Client: What surface of the target does this binder cover? The target is acyl carrier protein phosphodiesterase from Desulfuromonas.

Target sequence: MNYLLHALLSDDDPLVRAGNLLGDFVKGRLTQGRFPDRLLHGLQQHRQLDRFAHDHPAFCRSQDRLDDRFGRYRGIMIDLFYDHFTARDWNDYHPVPLEHFSQSLYHTLQHHQNILPKTFLPLLPRMVEKDWLTSYRDKTVMQRALIHTAGRIRHDNPLAEGYGELERHYSQLREDCRLFIGDARKIFLGDKTRQEALAGVDCTPPL

Starting 80-residue minibinder: MRRRTDEEEDAMSLFKALIAFFKMVLADDPASDPLDFSGITPEERAALLEIVSEALDDYGDPFPENDREWLRELREELRR

Consultant: It covers a mostly helical surface. The target offers acidic D24, D50 and D79, hydrophobic F25, L123, M127 and W132, and basic residues including K27, R126 and R152. All structures and outcomes here are model-based predictions, untested by experiment.

Client: With the starting design as the baseline, estimate whether F21L/I51V/E54K improves, impairs or maintains binding.

Consultant: It likely impairs binding severely. Binder F21 rests on target L123, I51 on target F25 and T119, and E54 grazes target K27. The variant has no reliable placement. Smaller hydrophobic side chains or charge repulsion could be responsible, but this trial cannot separate them.

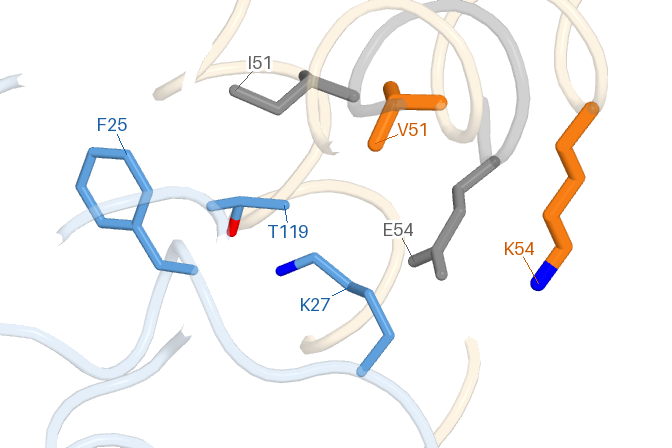
I51V and E54K overlaid on the baseline pose near target F25, K27 and T119, with old side chains gray, new ones orange and target residues blue. Here and below, any dashes link polar atoms that lie close in one sampled model; the text follows the consensus of the predictions, so the two can differ.

Client: Say what E43K does to the interaction.

Consultant: It is predicted to loosen it greatly. E43, in the binder's second helix, lies against target P122, and with lysine no convincing complex emerges. That contact alone doesn't explain so large a loss.

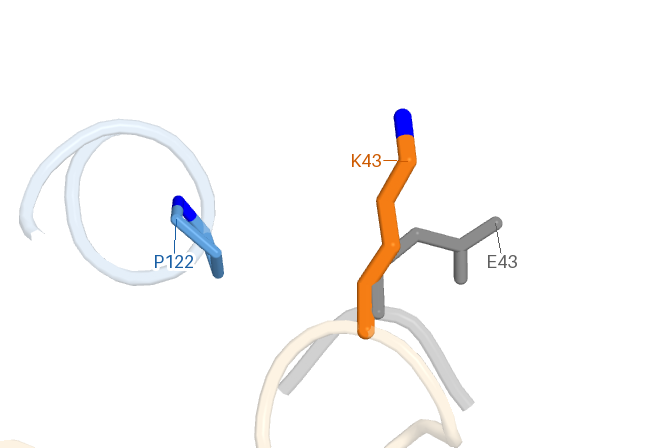
E43K beside target P122.

Client: Would S13D/M24W/D33W hurt how the binder sticks?

Consultant: Yes, it's predicted to hurt badly. In the binder's first helix, S13 hydrogen-bonds to target D24 and M24 nestles against target L123, M127 and W132; loop residue D33 has no lasting contact. The variant's position is uncertain. Aspartate may repel D24, or tryptophan may crowd the hydrophobic patch.

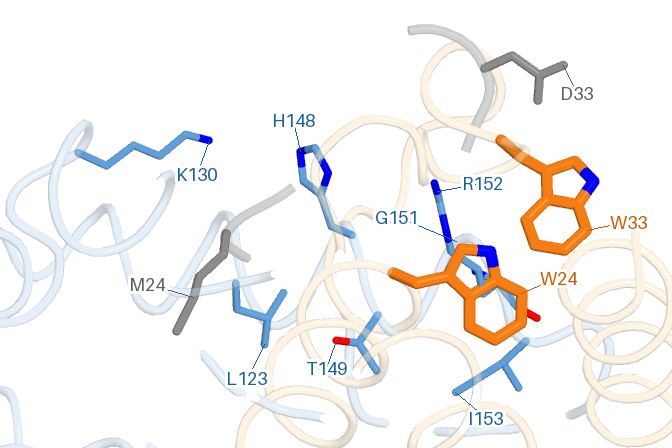
M24W and D33W overlaid on the baseline pose, with target L123, K130, H148 and R152.

Client: Would A27P make the binder better?

Consultant: Probably, yes. This binder loop position keeps its backbone hydrogen bond to target H148, so proline may help by stiffening the loop. Elsewhere, binder L35 and D67 gain contacts with target R154 and H155, and binder K23 switches its hydrogen bond from target S135 to Y136. A27P joins the baseline.

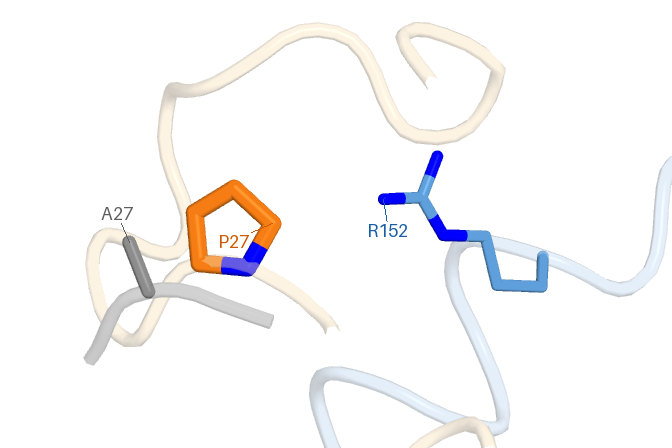
A27P near target R152.

Client: Is the interaction likely to be reinforced by F22V/E43D/E54A?

Consultant: No, likely left as is. Binder V22 still meets target R152, and D43 still meets target P122, while A54 gives up a salt bridge to target K27. That bridge seems dispensable in this combination. The baseline stays.

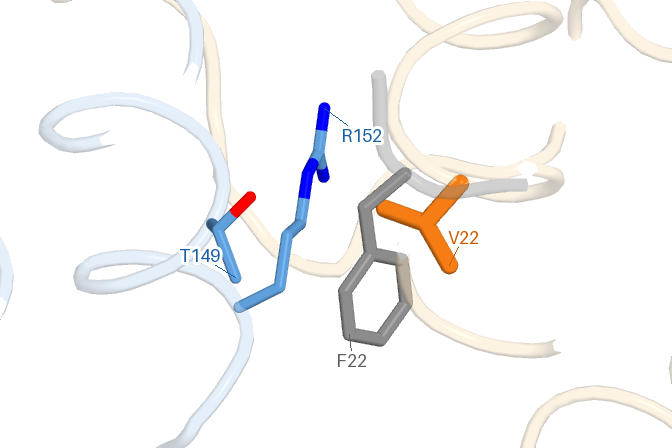
F22V with target T149 and R152.

Client: How do you estimate D28Q affects binding?

Consultant: It likely maintains it. This binder loop residue trades contact with target R144 for H148, apparently an even exchange, and the change isn't kept.

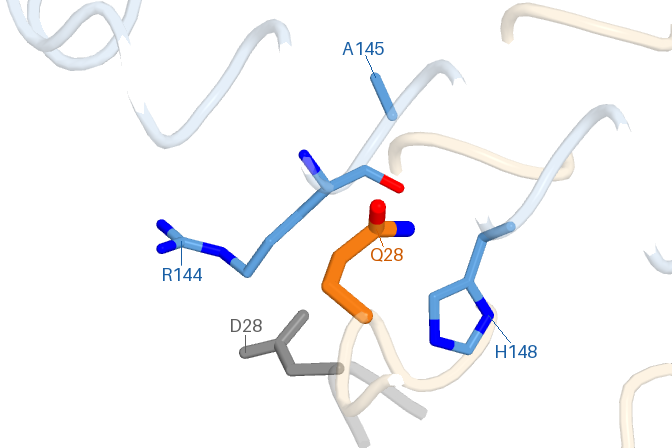
D28Q with target R144, A145 and H148.

Client: What does L26F/P34D/F63Y do to the interaction?

Consultant: It should loosen it sharply. In the binder's loops, L26 and P34 lean on target R152, which also hydrogen-bonds to P34's backbone, and F63 touches target R72. The variant finds no dependable fit. Disturbed packing around R152 is plausible, though no change is isolated.

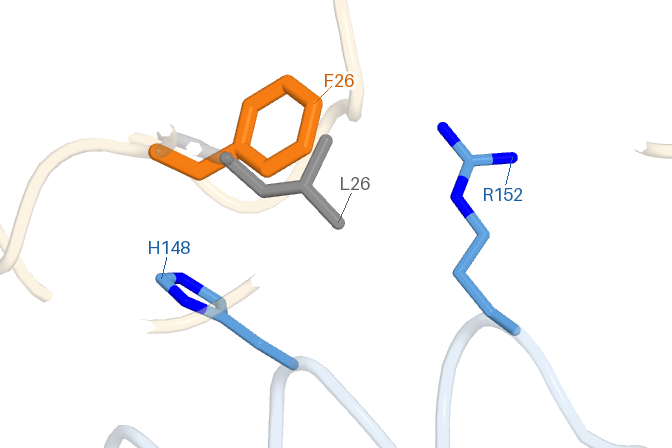
L26F with target H148 and R152.

Client: Would A47G hurt binding?

Consultant: Yes, a large loss is predicted. A47, in the binder's second helix, sits against target T119 and P122. The variant can't be placed with confidence, perhaps because glycine removes the contacting methyl group and makes the helix less stable.

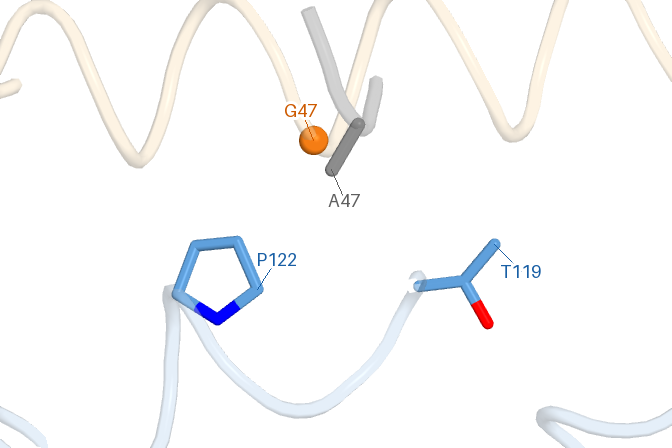
A47G with target T119 and P122.

Client: Would K23Q improve the binder?

Consultant: Probably, yes, and by a lot. In the binder's first helix, K23 hydrogen-bonds to target Y136 and touches A145. Glutamine keeps the A145 contact, meets target W132, and hydrogen-bonds to T149 and, through its backbone, K130. A neutral polar group may suit these partly hydrophobic surroundings better than a charge. Although binder E54 and Y59 lose touch with target K27, K23Q joins the baseline.

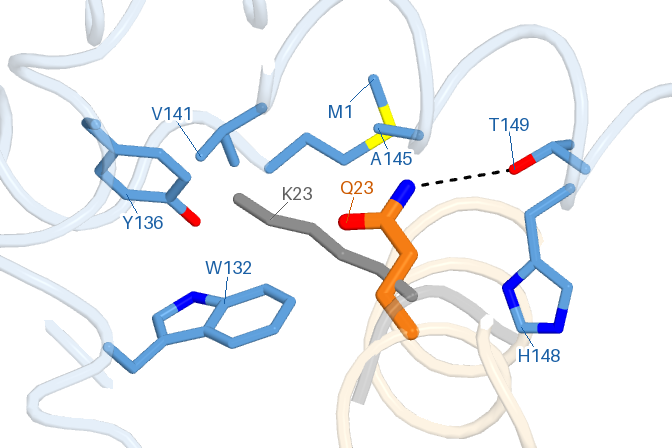
K23Q among target W132, Y136, A145 and T149.

Client: Is R4Y/V25A/E44L likely to reinforce the interaction?

Consultant: No, it likely stays much the same. Binder Y4 retains contact with target H54, while A25 only brushes target L123 and R126. Binder L44 loses the salt bridge to R126 but lies against target P122 and L123, which may compensate. These changes aren't adopted.

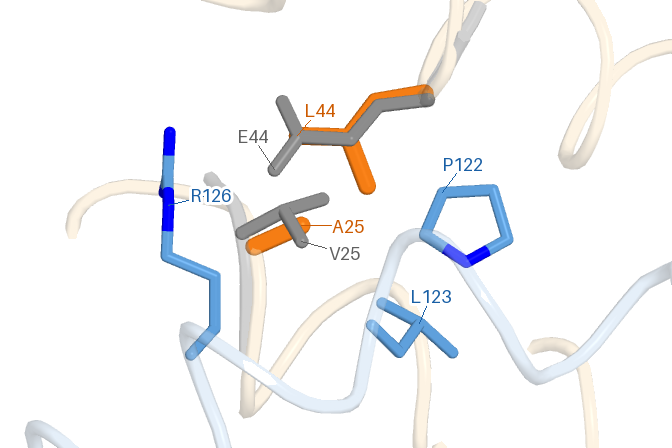
E44L and V25A with target P122, L123 and R126.

Client: Estimate whether D58E improves, impairs or maintains binding.

Consultant: It likely maintains it. Binder D58, in the second helix, has no stable contact, whereas the longer glutamate forms a salt bridge with target K27. That brings no evident benefit, so the baseline keeps aspartate.

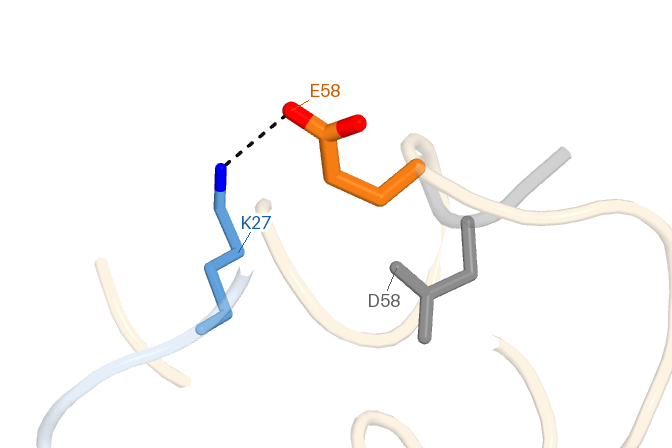
D58E beside target K27.

Client: Say what E44K does to the interaction.

Consultant: It is expected to loosen it greatly. This second-helix position still touches target P122 but loses its salt bridge to R126, and binder Q23 loses contact with target W132. Since the leucine variant holds up without that bridge, I infer that the trouble is positive charge near R126.

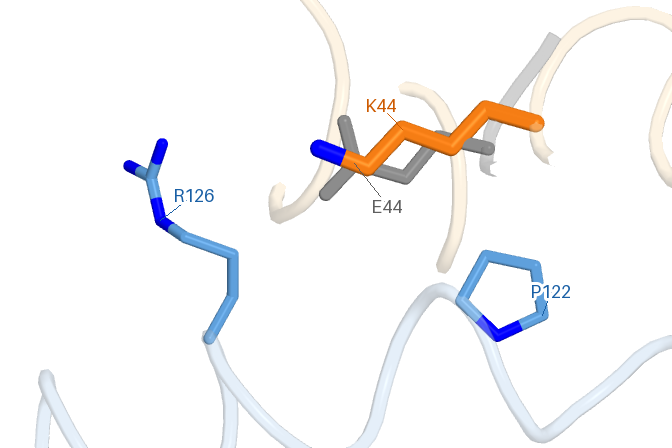
E44K with target P122 and R126.

Client: Would D58Q hurt how the binder sticks?

Consultant: No, likely no real effect. Glutamine just skims target K27, where aspartate has no persistent contact. As with glutamate, this position seems to matter little, and the baseline stands.

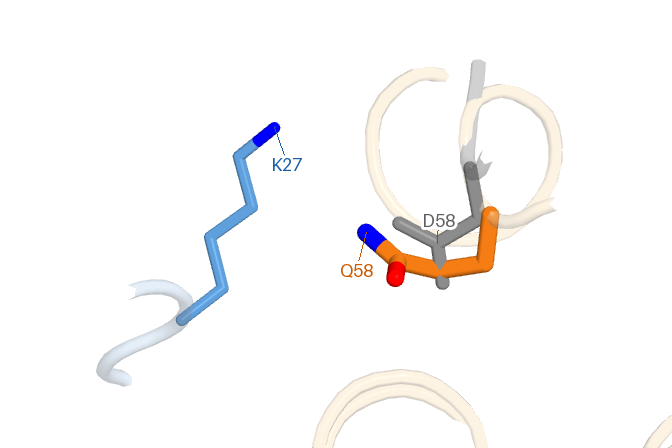
D58Q beside target K27.

Client: Would R4K/V25I/E44R make the binder better?

Consultant: Probably not; it looks worse. Binder K4 loses target H54, and I25 slips off target R126. Binder R44 hydrogen-bonds to the backbone of target P122 but cannot form the salt bridge to R126. Repulsion would fit the E44K result, though the other changes may contribute.

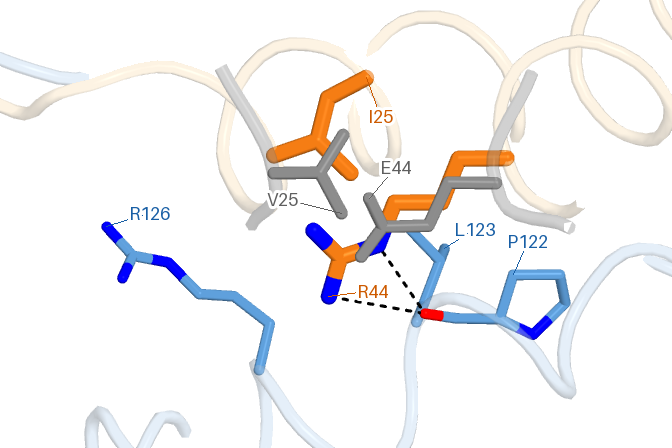
E44R and V25I with target P122, L123 and R126.

Client: Is the interaction likely to be reinforced by I19R?

Consultant: No, likely undermined severely. I19, in the binder's first helix, tucks against target M1, I76 and T149. Arginine still touches the latter two and hydrogen-bonds to target N2 and the I76 backbone. Those bonds probably cannot repay the cost of putting a long, charged side chain in a largely nonpolar site.

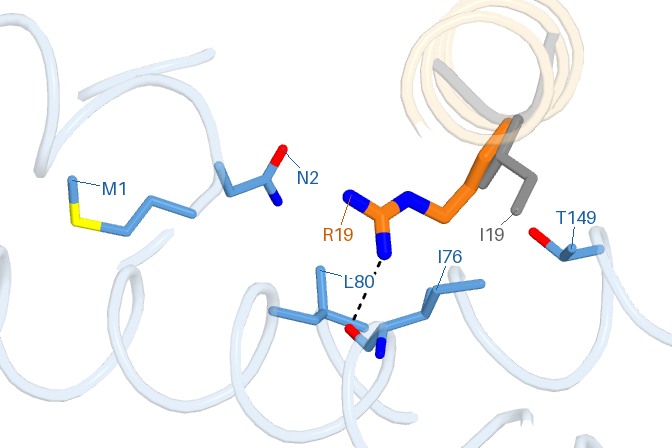
I19R among target M1, N2, I76, L80 and T149.

Client: What is your estimate for M12R/M24L/V25A?

Consultant: It likely improves binding. Binder M12 touches target I76, whereas R12 forms a salt bridge with target D79 and a hydrogen bond to the G75 backbone. Binder L24 keeps methionine's hydrophobic partners and adds target R126, but loses the backbone bond to target K130. Binder A25 only grazes R126, where valine rests against it. Nearby, binder K16 gains a salt bridge to target D24. Better charge pairing with the acidic patch may help, but no single change can take the credit. All three join the baseline.

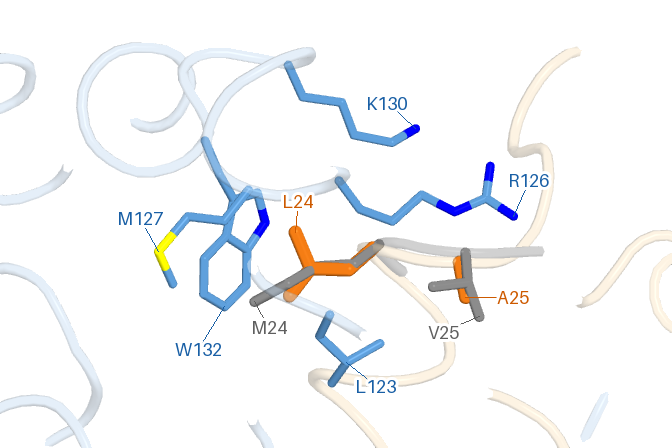
M24L and V25A with target L123, R126, M127, K130 and W132.

Client: Which design is best overall?

Consultant: The one carrying M12R/K23Q/M24L/V25A/A27P. It is predicted to be far better than the start, with a confidently modelled interface.

Its sequence: MRRRTDEEEDARSLFKALIAFFQLALPDDPASDPLDFSGITPEERAALLEIVSEALDDYGDPFPENDREWLRELREELRR

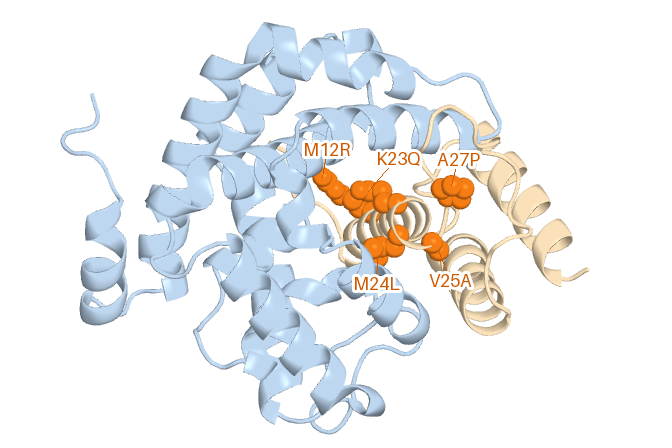
The final complex, with the target pale blue, the binder pale orange and side chains that differ from the start as orange spheres.

Client: What does this target want from a binder?

Consultant: The predictions favor a first helix that matches each patch it crosses. Positive R12 and K16 and small, polar S13 face the target's acids. Hydrophobic I19, F21 and L24 cover its nonpolar surfaces, and neutral Q23 sits beside target W132. In the binder's loop, proline is favored at 27, while L26 and P34 flank target R152. In the second helix, the predictions favor keeping alanine at 47, an acid at 43, and glutamate or possibly leucine at 44.

They argue against arginine at binder position 19, positive charge at 43 or 44, and glycine at 47, and they prefer glutamine to lysine at 23. Salt bridges to target K27 appear to offer little, and extra hydrogen bonds seem unable to rescue a side chain that ill suits its surroundings.